Redesigning a small three-helix binder against an acetyltransferase

The target is an acetyltransferase, an enzyme of the kind that moves an acetyl group onto its substrate; the chain used here may be only one domain of it.

Target sequence: MIVDRLDADRFARCGAGLADLLADTVNGGASVGFLAPLDRAEALAWWEERAAETAAGRLAVWAAYDGGRVLGTVSLAFPAKANSRHRAELVKLMVHRDARGRGLGRRLLTTAEGAAAEAGVTLLHLDTETGSPAEHLYRSAGWTAVGAIPDYAASPDGRLRPTTIYYKHIPATALTR

The site lies mostly on target helices. One stretch, from Ala8 to Ala16, offers Phe11, Ala12, Gly15 and Ala16 as a largely nonpolar surface, with Asp9 and Arg13 as charged neighbors. A second, from Arg40 to Ala56, adds Leu44 and several alanines, and carries three acidic residues, Glu48, Glu49 and Glu53. Arg58 sits in a loop just beyond.

The binder is a 63-residue minibinder.

Starting design: NEEEEEEELIEAVRELLAKGNPELARKLVAEANNDEVFAKAFRLLLAYRARRRRRRRRRRRRQ

Computed backbone of the complex, before any changes:
Amino acid sequence: MIVDRLDADRFARCGAGLADLLADTVNGGASVGFLAPLDRAEALAWWEERAAETAAGRLAVWAAYDGGRVLGTVSLAFPAKANSRHRAELVKLMVHRDARGRGLGRRLLTTAEGAAAEAGVTLLHLDTETGSPAEHLYRSAGWTAVGAIPDYAASPDGRLRPTTIYYKHIPATALTR
Amino acid sequence: NEEEEEEELIEAVRELLAKGNPELARKLVAEANNDEVFAKAFRLLLAYRARRRRRRRRRRRRQ
């Protein structure tokens, strides 16, 4: 199983797997910004935009794949504002149901954190549905909970759910001699 | 015969994009049953979008 940062060619090769992962994730009830049902064409349209954002340098996307199947993904979004270049948002951490329980979520998270540090980012933040299993991963990886916001986003079934915001400092001591 | 159907799908996607209809082209791509055909057709969608971004940026700089 390989974890790669996506460029235009890798986006194309992974396209079917990326669309299927997103649709499976949403239709399985995970809160990643969509309502169910999400079909393949809709998922594909969304990934087209992600490819464009990546080409523009506003987004970095990693995919974990094995023989063409995409088993997981994570993204970093980089703010355009001049006063915010020190921070990035971790978004769309997803692990295919067939690959859960094997440490892939942590591997993806560690990959994104390392890339953020290499890019000079000193503050990472994310939001996740309050009570979701992902909270255990983030806390164990050293992320700090800020608090929950009620009625922040609808789950795929349309019901409003609270969201917890997390952050993590990336120390400047990552510099080497 | 599958090869003929695959070639027809790719050409239909190319023709729809040439006519400026990415929505229908995307629906055809989403129906591909073969990952290699899917990747080839999706590459056409990505290239189409990149060309439109460059054209929009050029118009904004001129204005």
């Amino acid at each position: 199983m390989i974890v790669d940062r996506l460029d235009a060619d890798r986006f194309a090769r992974c396209g079917a797997g990326l669309a299927d992962l997103l649709a499976d994730t949403v239709n399985g009830g995970a809160s990643v910004g969509f309502l169910a049902p999400l079909d393949r064409a809709e998922a594909l349209a969304w990934w087209e935009e992600r490819a464009a954002e990546t080409a523009a340098g506003r987004l970095a996307v990693w995919a974990a794949y094995d023989g063409g199947r995409v088993l997981g993904t994570v993204s970093l979004a980089f703010p355009a504002k001049a006063n915010s270049r020190h921070r990035a948002e971790l978004v769309k951490l997803m692990v295919h149901r067939d690959a859960r329980g094997r440490g892939l979520g942590r591997r993806l998270l560690t990959t994104a954190e390392g890339a953020a540090a290499e890019a000079g980012v000193t503050l990472l933040h994310l939001d996740t549905e309050t009570g979701s299993p992902a909270e255990h991963l983030y806390r164990s990886a050293g992320w700090t909970a800020v608090g929950a916001i009620p009625d922040y986003a609808a789950s795929p079934d349309g019901r409003l759910r609270p969201t917890t915001i997390y952050y993590k400092h990336i120390p400047a001591t990552a510099l080497t001699r | 015969n599958e090869e003929e159907e695959e070639e027809e799908l790719i050409e239909a996607v190319r023709e729809l994009l040439a006519k400026g209809n990415p929505e229908l082209a995307r629906k055809l791509v989403a129906e591909a049953n073969n990952d290699e055909v899917f990747a080839k057709a999706f590459r056409l969608l990505l290239a189409y979008r990149a060309r439109r971004r460059r054209r929009r940026r050029r118009r904004r700089r001129r204005q």

Its second and third helices faced the target. From helix 3, Phe38, Phe42 and Leu46 covered the nonpolar surface, Leu45 lay against the target's Glu48, and Arg43 paired with Asp9. Arg49 formed salt bridges with Glu48 and Glu49, and Arg53 rested on Ala52. From helix 2, Arg26 paired with Glu48, while the backbones of Ala30 and, in the following loop, Ala32 hydrogen-bonded to Arg40.

All structures and all effects on binding described here were computed by prediction models; none was measured in a laboratory. Each candidate was built from the best design so far and replaced it only if it ranked higher.

1. The first candidate carried one replacement in helix 3, leucine 45 to serine. Per the model, it probably lowered affinity for the target by a wide margin. Leu45 had packed against the target's Glu48; Ser45 hydrogen-bonded to that same residue instead. The likely reason is that serine is too small and polar to replace leucine's nonpolar contact, even with a hydrogen bond in exchange. The starting design remained the best so far.

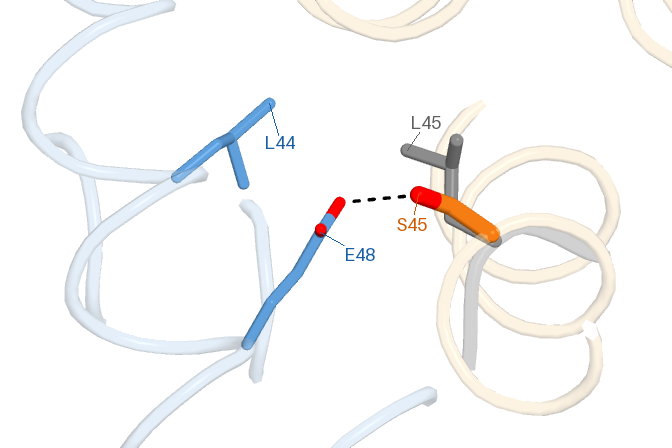
Leucine 45 to serine, with the old side chain in gray, the new one in orange and the target's Leu44 and Glu48 in blue. Only one of the repeated predictions is pictured each time, with dashes for its possible hydrogen bonds; only those that persist from model to model count as bonds in the text.

2. This candidate paired alanine 32 to leucine, in the loop before helix 3, with phenylalanine 38 to leucine, near the start of that helix. Our model suggests that the pair hindered recognition of the target. Residue 32 kept its backbone hydrogen bond to the target's Arg40. Phe38 had covered Gly15, Ala16, Arg40 and Leu44, whereas Leu38 reached only Ala16. Leucine's smaller, non-aromatic side chain probably covered too little surface, though the two replacements were not separated. The starting design stayed in place.

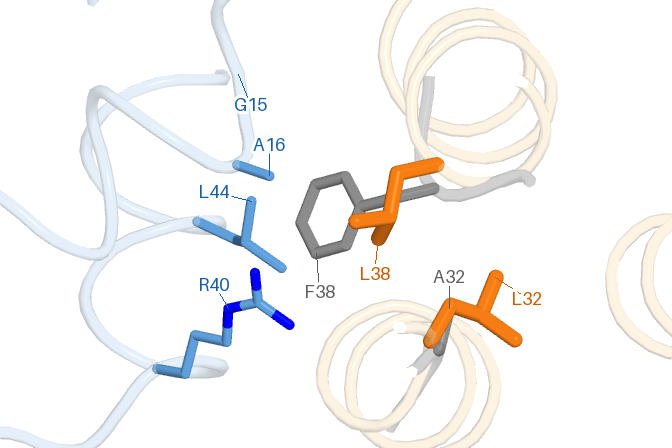
Phenylalanine 38 to leucine and alanine 32 to leucine, with the target's Gly15, Ala16, Arg40 and Leu44.

3. Two replacements came together in helix 3: arginine 49 to leucine and arginine 53 to lysine. Versus the best design so far, this variant was probably the weaker binder. Arg49 had bridged the target's Glu48 and Glu49; Leu49 only packed on Glu48. Lys53 gave up the contact with Ala52 but gained a salt bridge with Glu49, and the binder's Phe42 lost touch with Phe11. Losing a positive charge beside two glutamates is a plausible cause, but the pair cannot be untangled. Neither replacement was kept.

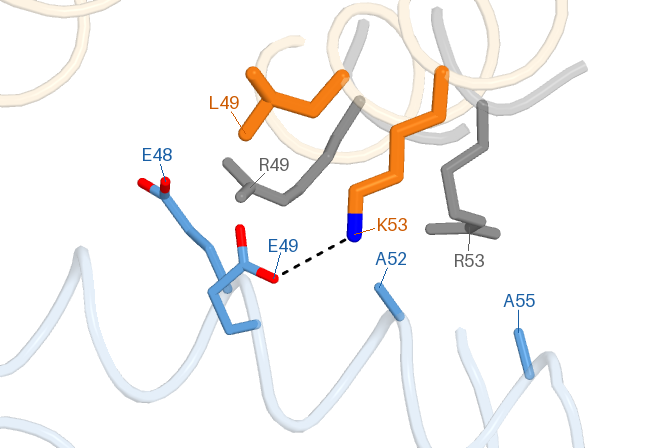
Arginine 49 to leucine and arginine 53 to lysine, with the target's Glu48, Glu49, Ala52 and Ala55.

4. Here leucine 45 came up again, this time replaced by arginine. Per the model, leucine 45 to arginine probably lowered affinity for the target, and by a large amount. Leu45 had packed on the target's Glu48, but the model placed the arginine variant with too little confidence for its contacts to be read. Arginine's length and charge may simply suit this nonpolar position poorly, despite the glutamate nearby. The starting design was still the best so far.

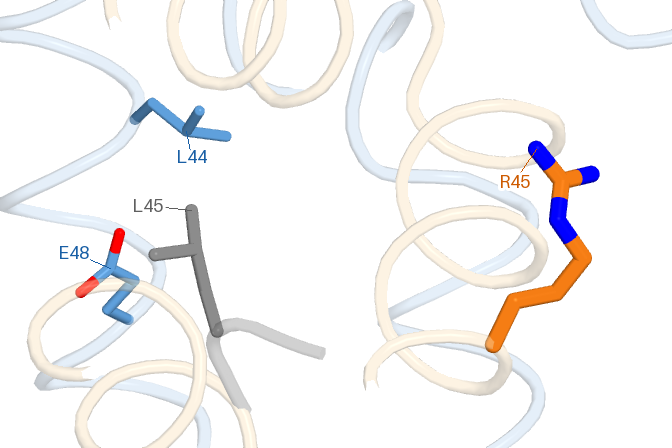
Leucine 45 to arginine, laid onto the earlier design's pose, with the target's Leu44 and Glu48.

5. This candidate combined leucine 46 to lysine with arginine 49 to glutamine, both in helix 3. Our model suggests that the pair strongly hindered recognition of the target. Leu46 had covered the target's Phe11, Ala12 and Glu48, and Arg49 had bridged Glu48 and Glu49. No reliable placement came back, so the new contacts are unknown. Putting a charge where leucine met a nonpolar surface may have hurt, as may removing one beside the glutamates. Both replacements were dropped.

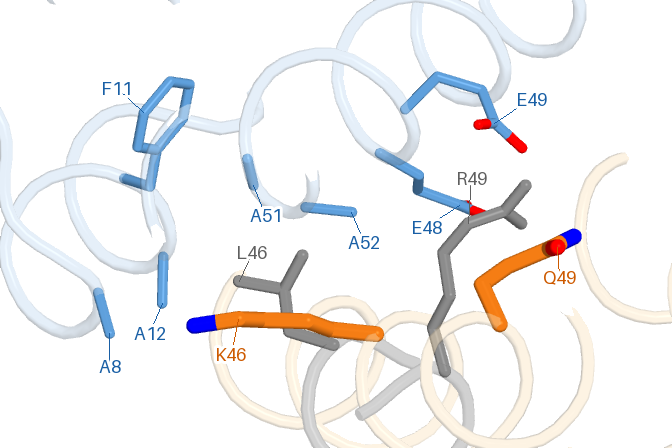
Leucine 46 to lysine and arginine 49 to glutamine, with the target's Ala8, Phe11, Ala12, Glu48, Glu49, Ala51 and Ala52.

6. Next came arginine 49 to lysine and arginine 55 to glutamate, both in helix 3. Versus the best design so far, the double variant was probably the stronger binder. Lys49 kept a salt bridge and packing with the target's Glu49 but gave up both with Glu48. Residue 55 had no steady target contact before or after. The contacts therefore do not explain the gain, and it cannot be assigned to either replacement. Lys49 and Glu55 were both carried forward.

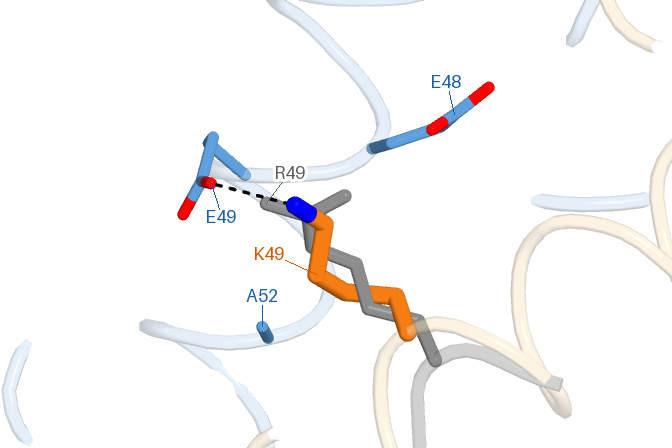
Arginine 49 to lysine, with the target's Glu48, Glu49 and Ala52.

7. A single replacement followed toward the far end of helix 3, arginine 53 to tyrosine. Per the model, it probably boosted affinity for the target. Arg53 had formed salt bridges with the target's Glu49 and Glu53 and packed on Ala52, with the like-charged Arg58 close by. Tyr53 packed on all three of those partners, Glu49, Ala52 and Glu53. Elsewhere, Lys49 gained packing on Glu48, while Val29 lost Leu44 and the Ala32 backbone lost its bond to Arg40. The broad aromatic side chain probably made up for the lost charge pairs. Tyr53 joined the best design so far.

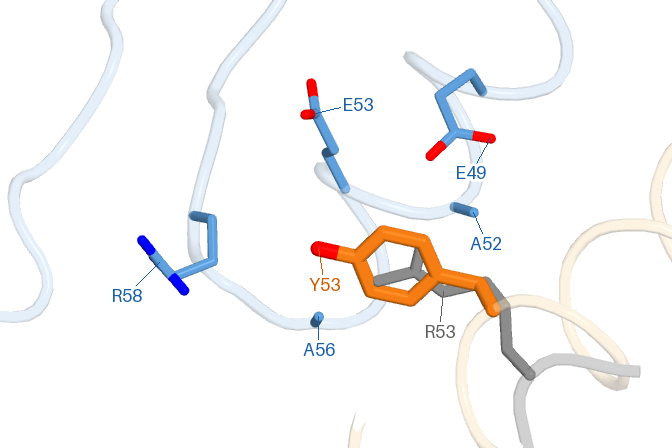
Arginine 53 to tyrosine, with the target's Glu49, Ala52, Glu53, Ala56 and Arg58.

8. This candidate joined asparagine 21 to aspartate, in a loop, with tyrosine 53 to glutamate. Our model suggests that the pair hindered recognition of the target. Residue 21 had no steady contact with the target in either form. At position 53, the packing on Glu49, Ala52 and Glu53 disappeared, and Glu53 of the binder sat near the target's Glu49. Two negative charges close together would be expected to repel, which probably contributed. Asn21 and Tyr53 were retained.

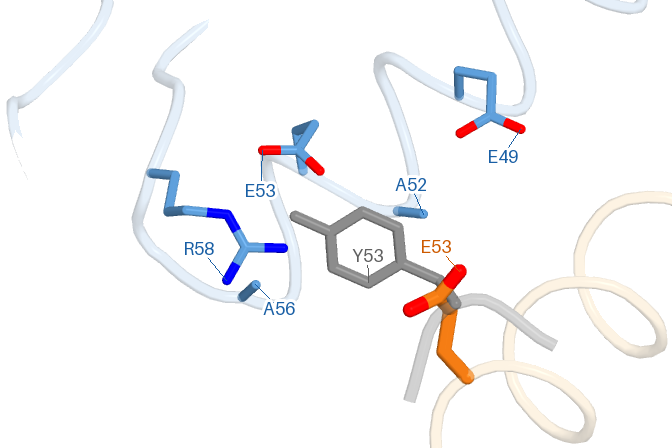
Tyrosine 53 to glutamate, with the target's Glu49, Ala52, Glu53, Ala56 and Arg58.

9. Two helix 3 positions changed at once: phenylalanine 42 to proline and lysine 49 to tyrosine. Versus the best design so far, this variant was probably much the weaker binder. Phe42 had packed on the target's Ala12, Gly15, Leu44 and Glu48, and Lys49 had paired with Glu49. The model gave no dependable pose for the new side chains. Proline tends to disrupt a helix when placed inside one, a likely factor here, although the tyrosine may also have contributed. Neither was kept.

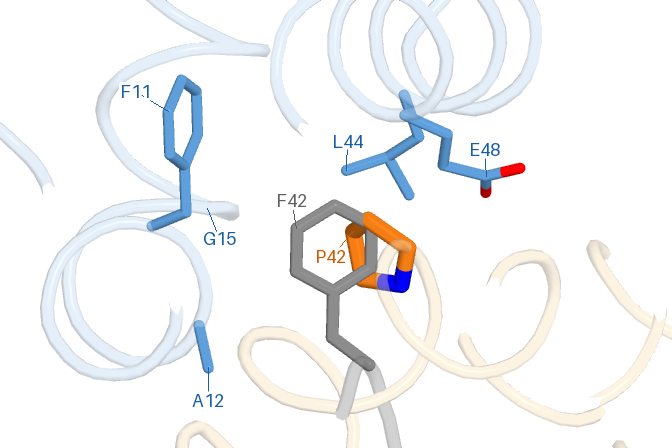
Phenylalanine 42 to proline, laid onto the earlier design's pose, with the target's Phe11, Ala12, Gly15, Leu44 and Glu48.

10. In helix 2, arginine 26 to threonine was tried alone. Per the model, it probably lowered affinity for the target. Arg26 had packed on the target's Ala41, Leu44 and Ala45 and formed a salt bridge with Glu48. Thr26 kept that packing, added Glu48 to it and hydrogen-bonded to Glu48, but it could not supply the charge. Losing the salt bridge is the likeliest reason. Smaller shifts cost Ala30 its packing on Arg40 and Tyr53 its packing on Glu49. Arg26 stayed.

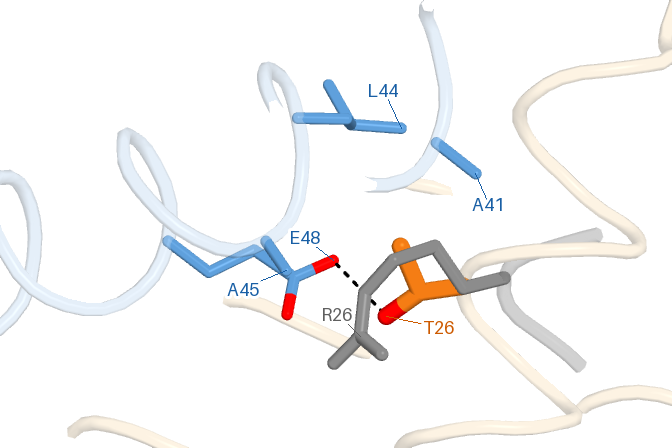
Arginine 26 to threonine, with the target's Ala41, Leu44, Ala45 and Glu48.

11. This candidate combined aspartate 35 to proline, near the start of helix 3, with lysine 49 to arginine, which restored the starting residue there. Our model suggests that the pair enhanced recognition of the target. Arg49 packed on the target's Glu48 and Glu49, as Lys49 had, but bridged both glutamates instead of Glu49 alone. Residue 35 made no steady contact in either form. The added salt bridge may have helped, but the proline's share is unknown. Both replacements entered the best design so far.

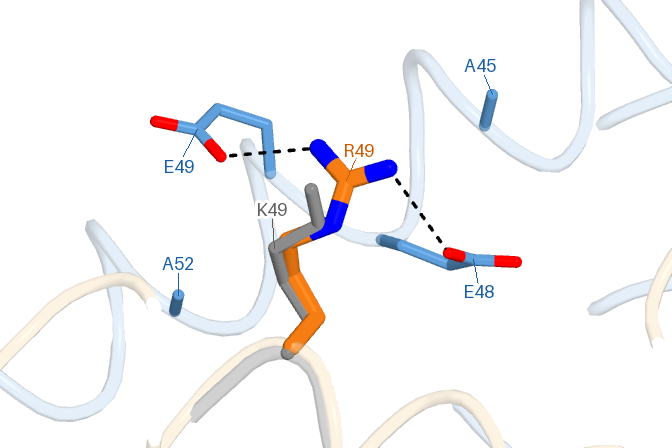
Lysine 49 to arginine, with the target's Ala45, Glu48, Glu49 and Ala52.

12. Position 49 was then changed by itself, arginine 49 to tyrosine. Versus the best design so far, the tyrosine variant was probably the weaker binder by a wide margin. Tyr49 still packed on the target's Glu48 and Glu49 and hydrogen-bonded to Glu49, yet both salt bridges were gone. Contact was largely preserved, so the missing positive charge is the natural suspect. Arg49 was kept.

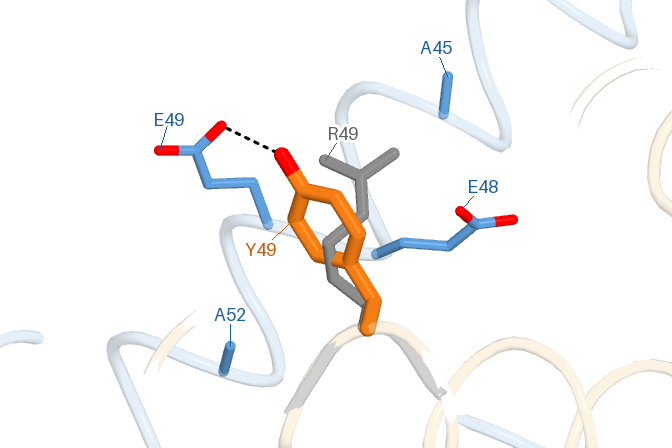
Arginine 49 to tyrosine, with the target's Ala45, Glu48, Glu49 and Ala52.

13. The same arginine 49 to tyrosine replacement returned, now with arginine 57 to glutamate farther along helix 3. Per the model, the pair probably lowered affinity for the target substantially. Arg57 had sat near the like-charged Arg58 of the target; Glu57 formed a salt bridge with it. Tyr49, however, packed only on Glu48, and Tyr53 lost Glu49. The new charge pair evidently did not offset the loss already predicted for tyrosine 49 alone. Both arginines remained.

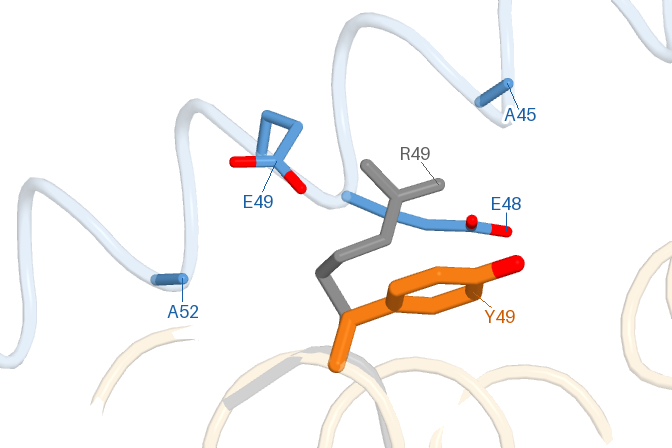
Arginine 49 to tyrosine in the double variant, with the target's Ala45, Glu48, Glu49 and Ala52.

14. One replacement was made in the middle of helix 3, leucine 46 to tyrosine. Our model suggests that it strongly hindered recognition of the target. Leu46 had packed on the target's Phe11, Ala12 and Glu48; Tyr46 shifted to Ala51 and Ala52. The binder's Tyr53 then lost its packing on Glu49, Ala52 and Glu53. Val29, Ala32 and Phe38 each gained a contact, without rescuing the prediction. Tyrosine was probably too bulky here and disturbed its neighbors. Leu46 was retained.

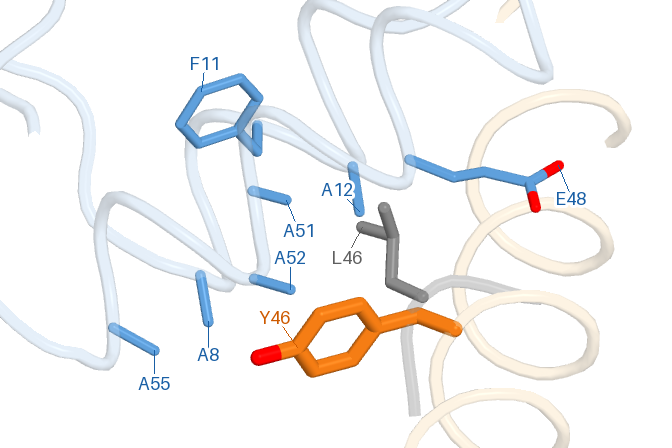
Leucine 46 to tyrosine, with the target's Ala8, Phe11, Ala12, Glu48, Ala51, Ala52 and Ala55.

15. Two neighbors changed together, phenylalanine 38 to methionine and alanine 39 to aspartate. Versus the best design so far, the double variant was probably the weaker binder. Met38 kept the target's Ala16 and gained Arg40 but lost Gly15 and Leu44. Asp39 packed on Arg13, and its side chain hydrogen-bonded to the backbone of Gly15 and Ala16, where Ala39 had made only slight contact with Ala12 and Arg13. Elsewhere, Phe42 lost Ala12, Arg49 lost its bridge to Glu48, and Tyr53 lost Glu49. Losing the aromatic ring at 38 may matter, but the pair leaves this open. Phe38 and Ala39 stayed.

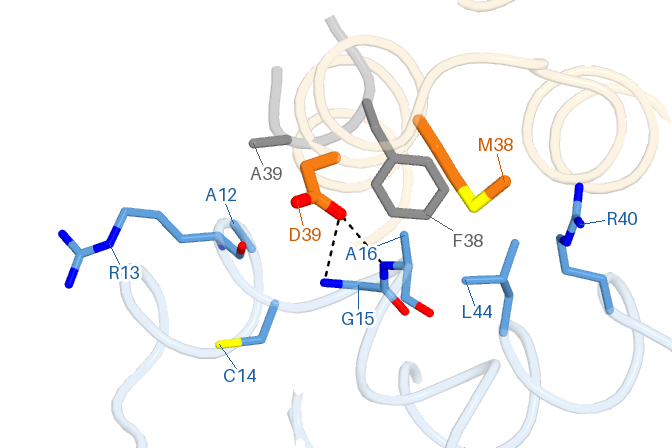
Phenylalanine 38 to methionine and alanine 39 to aspartate, with the target's Ala12, Arg13, Cys14, Gly15, Ala16, Arg40 and Leu44.

16. This candidate held lysine 27 to arginine, in helix 2, and arginine 49 to methionine. Per the model, the pair probably lowered affinity for the target. Lys27 had only grazed the target's Ala41, and Arg27 made no steady contact. Met49 packed on Glu48 but lost both salt bridges, and Tyr53 lost Glu49. The uncharged side chain at 49 is the likelier cause, though it was not tested apart from Arg27. Neither was adopted.

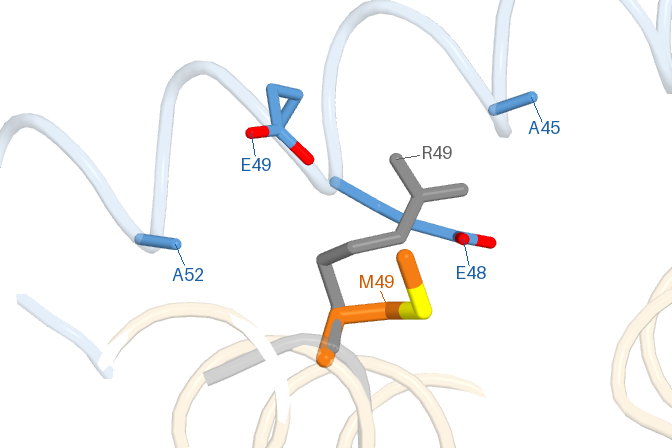
Arginine 49 to methionine, with the target's Ala45, Glu48, Glu49 and Ala52.

17. Both phenylalanines of helix 3 were replaced: phenylalanine 38 to lysine and phenylalanine 42 to tyrosine. Our model suggests that the pair greatly hindered recognition of the target. Phe38 had packed on the target's Gly15, Ala16 and Leu44, and Phe42 on Ala12, Gly15, Leu44 and Glu48. The variant could not be placed with confidence. A charged lysine on this mostly nonpolar patch is a plausible culprit, but the tyrosine's effect is unknown. Both phenylalanines remained.

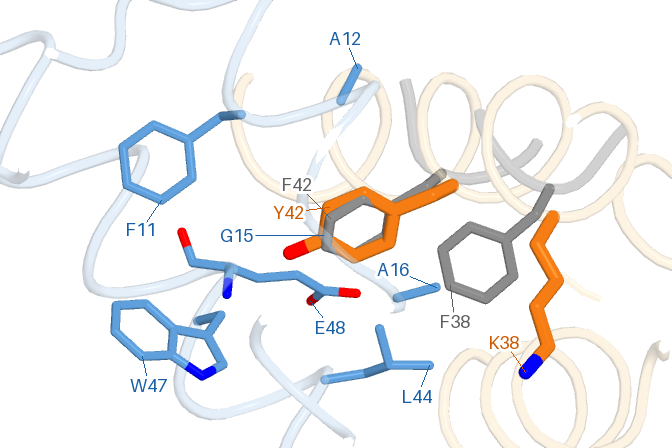
Phenylalanine 42 to tyrosine and phenylalanine 38 to lysine, with the target's Phe11, Ala12, Gly15, Ala16, Leu44, Trp47 and Glu48.

The overall best was therefore the design reached with Pro35 and Arg49. It differed from the starting design by Pro35, Tyr53 and Glu55, and was predicted to bind far better.

Final design: NEEEEEEELIEAVRELLAKGNPELARKLVAEANNPEVFAKAFRLLLAYRARRYRERRRRRRRQ

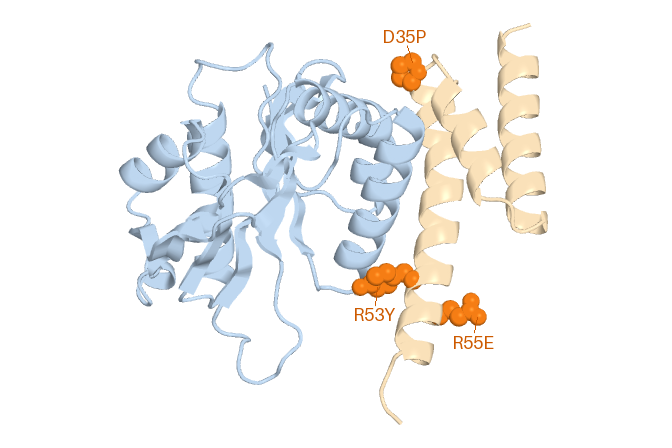
The whole final complex, with the target in pale blue, the binder in pale orange and the side chains that differ from the start as orange spheres.

Taken together, the predictions favor a binder that matches the two characters of this site. Against the nonpolar surface around Phe11, Ala12, Gly15, Ala16 and Leu44, they favor keeping Phe38, Phe42 and Leu46. Leu46 tolerated neither added bulk nor, in a paired change, a charge. Every replacement of either phenylalanine ranked lower, but always alongside another change, so those two lessons are less certain. Leu45, beside Glu48, is firmer: serine and arginine each did much worse alone.

Toward the acidic residues, the predictions favor positive charge at 26 and 49. Threonine at 26 was worse alone, and tyrosine at 49 much worse alone; leucine, glutamine and methionine at 49 also fell short, in paired changes. Every best design carried arginine or lysine at 49, and the choice between them was never isolated. Position 53 is different: tyrosine beat arginine there, and glutamate, in a paired change, did worse near the target's own glutamates.

The things to avoid, then, are polar or charged side chains in place of the nonpolar core, uncharged ones at 49, and negative charge at 53. Pro35 and Glu55 accompanied gains without touching the target, so their value remains unproven even within the model.